Interviewer: The target is a type II toxin-antitoxin system HicB family antitoxin from a Dehalococcoidia bacterium: MSEAIEAVVHFKVTVRSVEHEGYWTTKALETGIVTAGPTRDEAEARNGEAHILLVRRVKRLGLVALAEFMDAHRIDYEIGDPALANRSAEQLPLAA

The starting nanobody, numbered sequentially along the chain, is: QVQLQESGGGLVQPGGSLRLSCAASGFAFSLLPLRWYRQAPGEEREFVAFINARGDRTNYADSVKGRFTISRDNGKNTLYLQMNSLKPEDTAVYFCVAPNDDFRLSWGQGTQVTVSS

Modelled complex:
């Protein structure tokens, strides 16, 4: 009896947020993805969401595709056990 | 699809050392993060050590920090655990663990480590 519970991919990206006149930008160093928002929190939240959506897309292509994507961008990741998902607070931790 | 086989366990006196190996096949070993877990009699499996795909970032359970070293040889598809300064509390079956194609963890059969005076 193997009822699969789909495992979560846990990863984190390193972000830098910069204030401009009237808005904020956030850039992830590993991917180069830039997002914007009226506040720092919103720019960072949009950056996290962009990465979650991207990783979910790659995950649908399979483990090897995900592994190659993560290696190419030098993103460390873990699969499964949720106890490892919340280990760090100094980066933007994400779950997909 | 992933096959994992641990070896190198045995009986050792307190203060001794052992090196565990885990031979892996059936996937892109060099791209995947890997772990060691252990299970003592009557206990649940517990995390021991983690290594990322490139081998340049590691994490350890507090109980083994400074005594155990996880490493990998991607050319040989082999994961290692160097265990020094062994204590009776380290007695357990040791498992290597890798992600598999369905985004779950595959476990080896385990290798017994017994630390006894």
């Amino acid at each position: 009896m193997s009822e699969a519970i789909e495992a979560v991919v846990h990863f984190k990206v390193t972000v830098r947020s910069v204030e401009h006149e009237g808005y904020w930008t956030t850039k992830a160093l590993e991917t180069g993805i830039v997002t914007a928002g009226p506040t720092r929190d919103e720019a960072e939240a949009r950056n996290g969401e962009a990465h979650i959506l991207l990783v979910r897309r790659v995950k649908r292509l399979g483990l090897v595709a995900l592994a190659e994507f993560m290696d190419a961008h030098r993103i460390d990741y873990e699969i499964g056990d949720p106890a490892l998902a919340n280990r760090s607070a100094e980066q933007l931790p994400l779950a997909a | 699809q992933v096959q994992l086989q641990e070896s190198g366990g045995g009986l050792v006196q307190p203060g001794g050392s052992l090196r565990l190996s885990c031979a892996a096949s059936g996937f892109a070993f060099s791209l995947l993060p890997l772990r060691w877990y252990r299970q003592a009699p009557g206990e649940e499996r517990e995390f021991v050590a983690f290594i990322n795909a490139r081998g340049d970032r590691t994490n350890y359970a507090d109980s083994v920090k400074g005594r155990f070293t996880i490493s990998r040889d991607n050319g040989k598809n082999t994961l290692y655990l160097q265990m020094n300064s062994l204590k009776p509390e380290d007695t357990a079956v040791y498992f290597c663990v890798a992600p598999n194609d369905d985004f779950r963890l595959s476990w080896g059969q385990g290798t017994q480590v017994t630390v006894s005076s």

Designer: All structures and binding effects here are computed, not measured.

Interviewer: In the first round, does L32Y make a better or worse binder?

Designer: A worse one, by prediction. In CDR1, the binder's L32 rests against the target's L63. Tyrosine keeps that contact and reaches A67, but neighboring binder residue L31 loses the target's A67, E68 and D71. The larger ring may crowd it out.

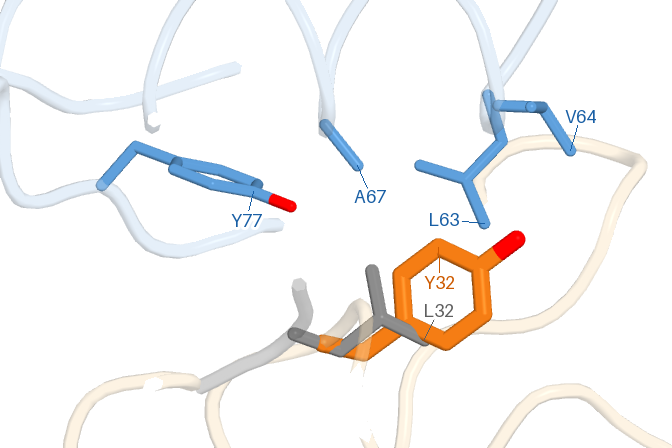
L32Y near L63, V64, A67 and Y77, with the old side chain gray, the new one orange and target residues blue. Each close-up shows one of several predicted models, with close polar atoms joined by dashes; the text goes by what most predictions agree on, which may be fewer bonds.

Interviewer: How do N52R and F103M together change binding?

Designer: They erode predicted binding sharply. The binder's N52, in CDR2, hydrogen-bonds to the target's D76, while F103, in CDR3, nestles among the target's V9, K59, G62, L63, L66 and I79. The variant has no reliable placement, and I can't separate the two effects.

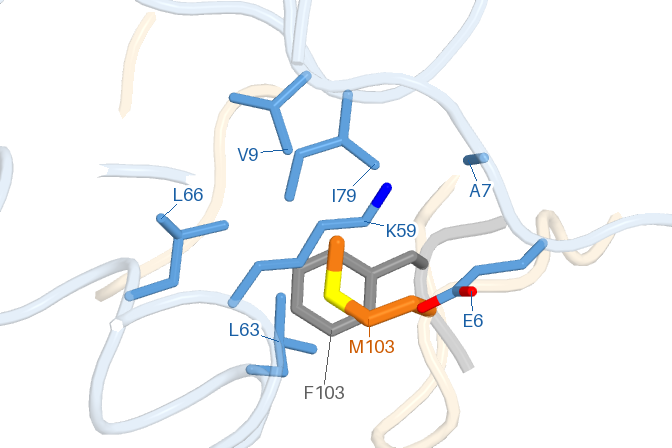
F103M near target residues V9, K59, L63, L66 and I79.

Interviewer: Evaluate N100T with F103L: better, worse or equivalent?

Designer: Worse, as modelled. Binder position 100 only grazes the target's L63 either way. Leucine at 103 retains the target's K59 and L63, and gains E6 and a backbone hydrogen bond with A7, but loses V9, G62, L66 and I79. It may fill that largely hydrophobic patch less well, though neither substitution is isolated.

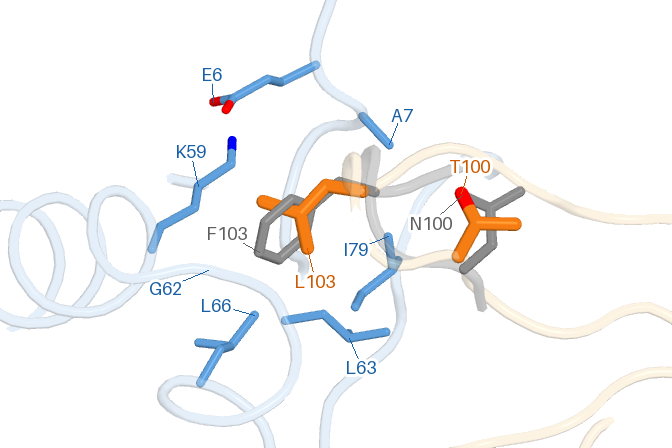
F103L and N100T near target residues E6, A7, K59 and L63.

Interviewer: Is the variant with P33A and F103G predicted to bind more strongly?

Designer: No, far more weakly, and its position is uncertain. The binder's P33, in CDR1, normally lies against the target's Y77. Both substitutions remove a ring and add flexibility, so either could be costly.

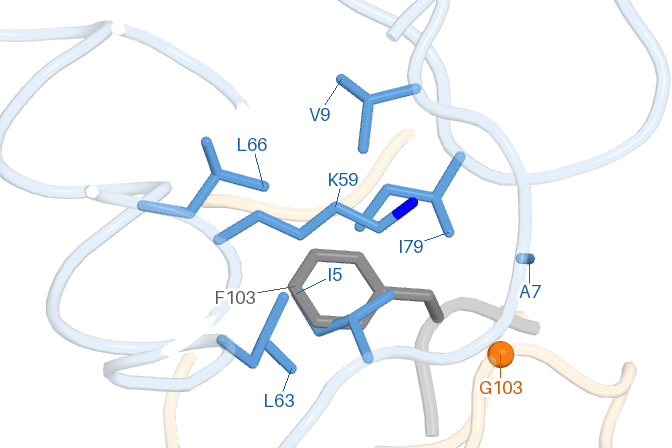
F103G near target residues V9, K59, L63, L66 and I79.

Interviewer: Do P99I and R104E strengthen the hold on the target?

Designer: No, predicted binding gets much weaker. In the baseline's CDR3, P99 meets the target's L63 and I79, and R104 meets A4. Losing proline might reshape the loop, but without a dependable structure the cause stays open.

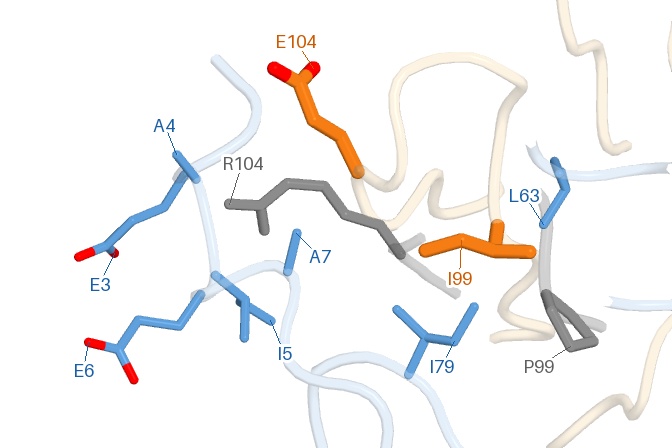
P99I and R104E near target residues A4, L63 and I79.

Interviewer: Does L31D give a better or worse binder?

Designer: A worse one, computationally. The binder's L31 lies along the target's helix at A67, E68 and D71. Aspartate loses all three, keeping only the backbone hydrogen bond to the target's Y77. A short, negative side chain probably sits poorly beside two acids.

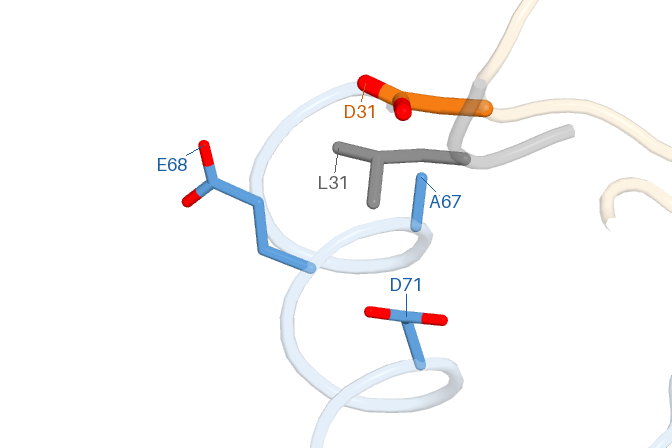
L31D near target residues A67, E68 and D71.

Interviewer: What do P33E and R104V do?

Designer: They erode modelled binding. Binder position 33 trades the target's Y77 for E78 and I79, hydrogen-bonding to the latter's backbone. Position 104 leaves the target's A4 and just brushes E3 and I5. Meanwhile, the binder's N52 loses the target's D76, and L31 loses D71, which may outweigh the gains.

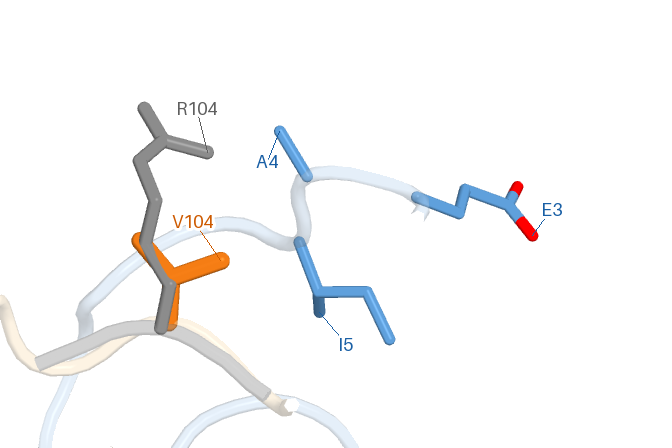
R104V near target residues E3, A4 and I5, with the old binder overlaid on the new pose.

Interviewer: How would you rate N59E with F103E?

Designer: Far worse, by prediction. The binder's N59, in CDR2, has no stable contact, and glutamate there scarcely reaches the target's N86. Glutamate at 103 keeps only the target's K59 and adds a backbone hydrogen bond with A7. I suspect the lost hydrophobic packing, although both positions change.

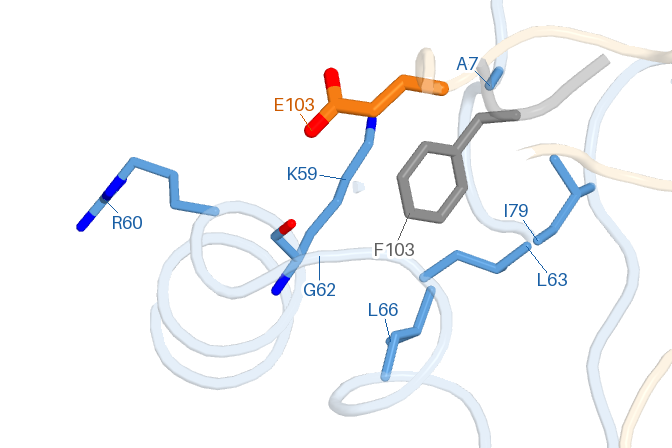
F103E near target residues A7, K59, L63, L66 and I79.

Interviewer: Is L31I predicted to bind more strongly?

Designer: No, more weakly. Isoleucine keeps the target's A67 and the backbone bond to Y77, but misses E68 and D71. It branches closer to the backbone than leucine, so shape seems to matter alongside hydrophobicity.

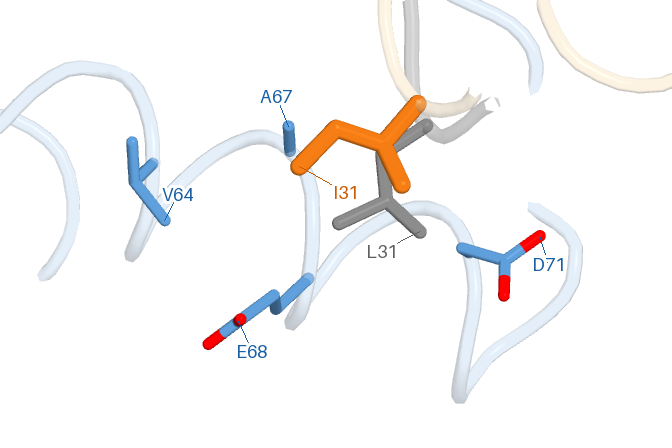
L31I near target residues A67, E68 and D71.

Interviewer: Do N52L and L105I strengthen the hold?

Designer: No, computed binding falls steeply, with no trustworthy arrangement. Leucine cannot form the side-chain hydrogen bond that binder N52 makes to the target's D76. Isoleucine may also fit differently where L105, in CDR3, meets the target's I79. Either could contribute.

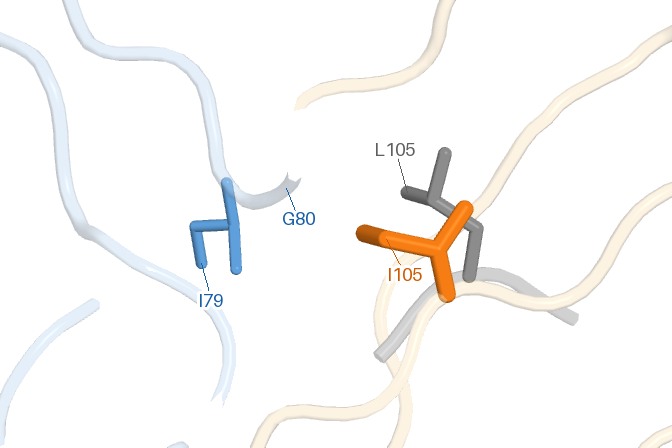
L105I near target residues I79 and G80.

Interviewer: Do L31F and L105F make a better or worse binder?

Designer: Neither; predicted binding stays comparable, so the baseline is still the starting design. Phenylalanine at binder position 31 preserves all of leucine's contacts. At 105 it adds the target's A7 and G80 to I79, while the binder's N52 loses its packing against D76. Both rings seem tolerated, at least together.

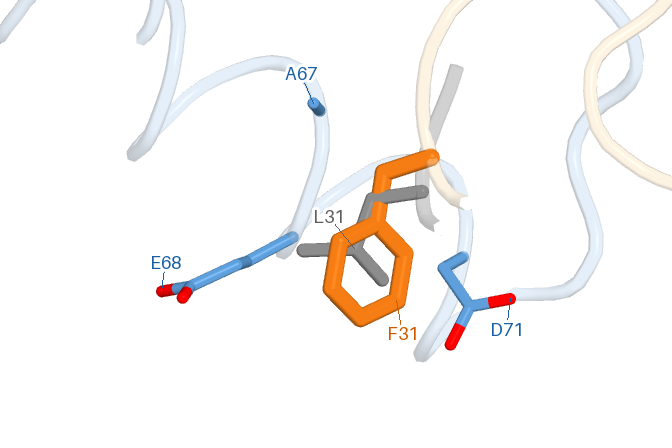
L31F near target residues A67, E68 and D71.

Interviewer: How does N52H change binding?

Designer: It erodes predicted binding. Histidine still touches the target's D76 but loses the hydrogen bond, and the binder's L31 slips off the target's E68 and D71. Asparagine's compact amide apparently suits this spot better.

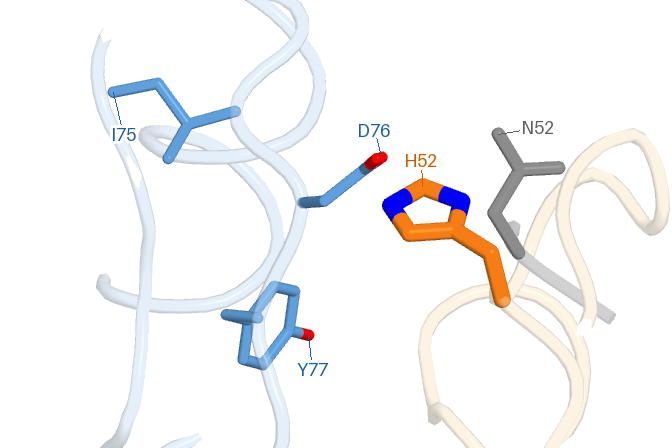
N52H near target residues I75, D76 and Y77.

Interviewer: Evaluate F50I with R104G.

Designer: Better, as modelled, and both enter the baseline. At binder position 50, in CDR2, phenylalanine meets only the target's E78, whereas isoleucine also gathers A83 and L84, plausible partners for an aliphatic side chain. Glycine at 104 gives up the target's A4 and skims I79. The gain belongs to the pair.

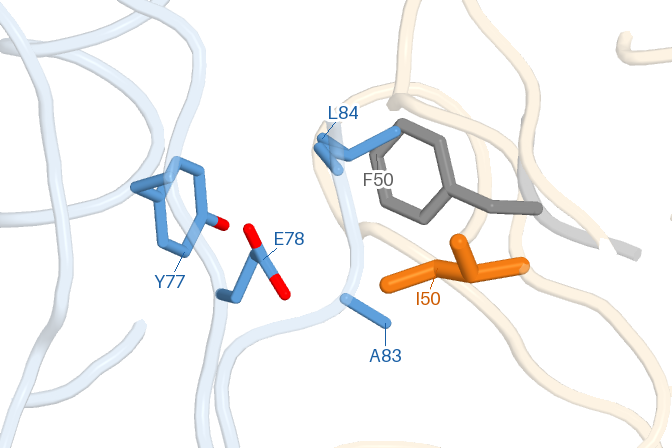
F50I near target residues Y77, E78, A83 and L84.

Interviewer: On that baseline, are A28P and G104D predicted to bind more strongly?

Designer: Yes, and both carry forward. The binder's A28, in CDR1, has no lasting contact, but proline settles against the target's hydrophobic V64 and may stiffen the loop. Position 104 still only skims the target's I79, and the binder's R35 loses a contact with G80. Proline offers the more visible explanation, though it isn't tested alone.

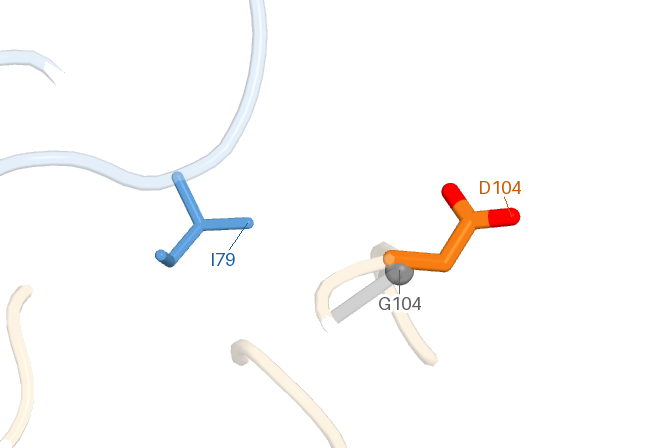
G104D near target residue I79.

Interviewer: Does L31E strengthen the hold?

Designer: No, predicted binding gets far weaker, and the complex is unresolved. Binder position 31 faces the target's A67, E68 and D71 in the baseline, so charge repulsion is a reasonable inference, as with aspartate.

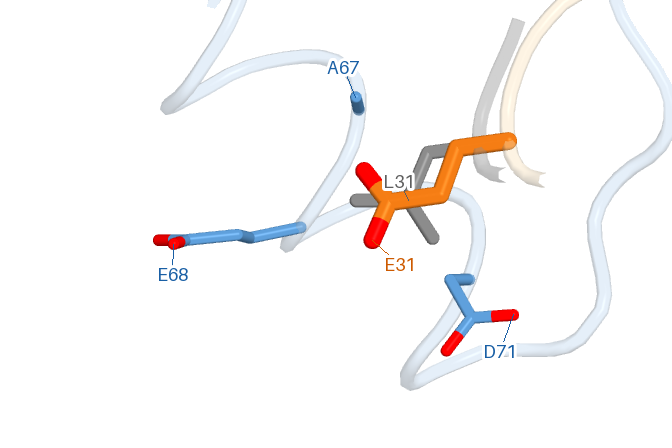
L31E near target residues A67, E68 and D71.

Interviewer: Is P99D a better or worse binder?

Designer: Far worse, by prediction, with no convincing placement. It puts a charge where the binder's proline meets the target's hydrophobic L63 and I79. The variant containing P99I also fares badly, so proline's shape may matter too.

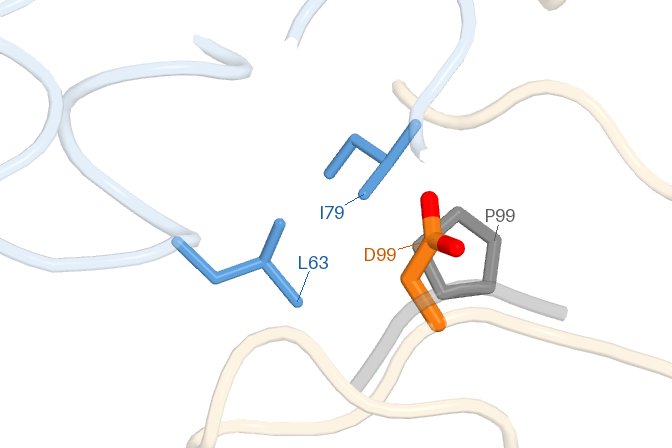
P99D near target residues L63 and I79.

Interviewer: What does L32S do to binding?

Designer: It boosts predicted binding and joins the baseline. Serine gives up the target's L63 and only brushes Y77, and the binder's P99 loses L63 too. Those contacts don't explain the gain. Given the tyrosine result, less bulk may simply fit better.

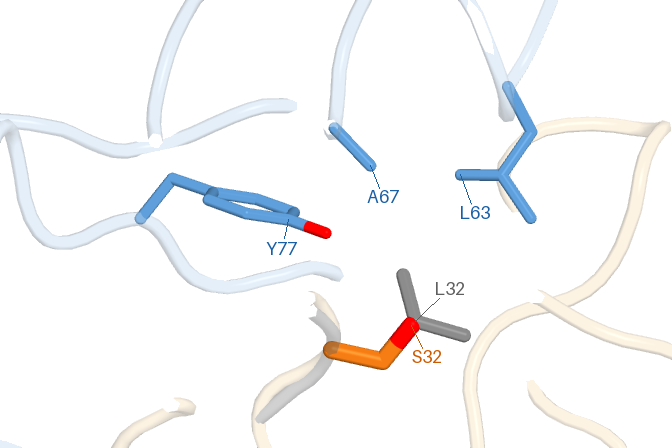
L32S near target residues L63, A67 and Y77.

Interviewer: Which design comes out best overall?

Designer: The one carrying A28P, L32S, F50I and R104D, predicted to bind far better than the start, with a confidently modelled interface: QVQLQESGGGLVQPGGSLRLSCAASGFPFSLSPLRWYRQAPGEEREFVAIINARGDRTNYADSVKGRFTISRDNGKNTLYLQMNSLKPEDTAVYFCVAPNDDFDLSWGQGTQVTVSS

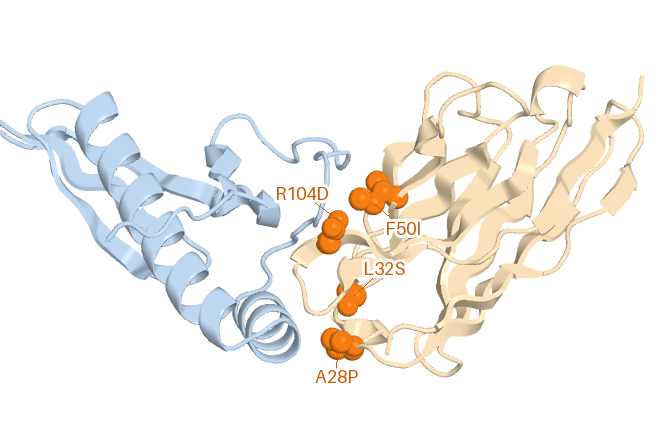
The final complex, with the target pale blue, the binder pale orange and side chains differing from the start as orange spheres.

Interviewer: What does this target want from a binder?

Designer: The predictions favor well-fitted hydrophobic side chains: binder F103 against the target's V9, K59, G62, L63 and L66, and leucine, or possibly phenylalanine, at 31 along A67, E68 and D71. Binder P99 and L105 flank the target's I79, and P33 meets Y77.

For polar contacts, they favor binder N52 hydrogen-bonded to the target's D76. The final model also has binder R35 forming a salt bridge with the target's E78 and hydrogen bonds to the I79 and D81 backbones, though no round tests it.

Small serine is favored at binder position 32. So are P28 against the target's V64 and I50 against E78, A83 and L84, each introduced alongside a change at 104, which makes little contact.

The predictions argue against acids at binder positions 31 and 99, isoleucine at 31, tyrosine at 32 and replacing N52. Every variant lacking F103 also fares worse, although each carries a second substitution.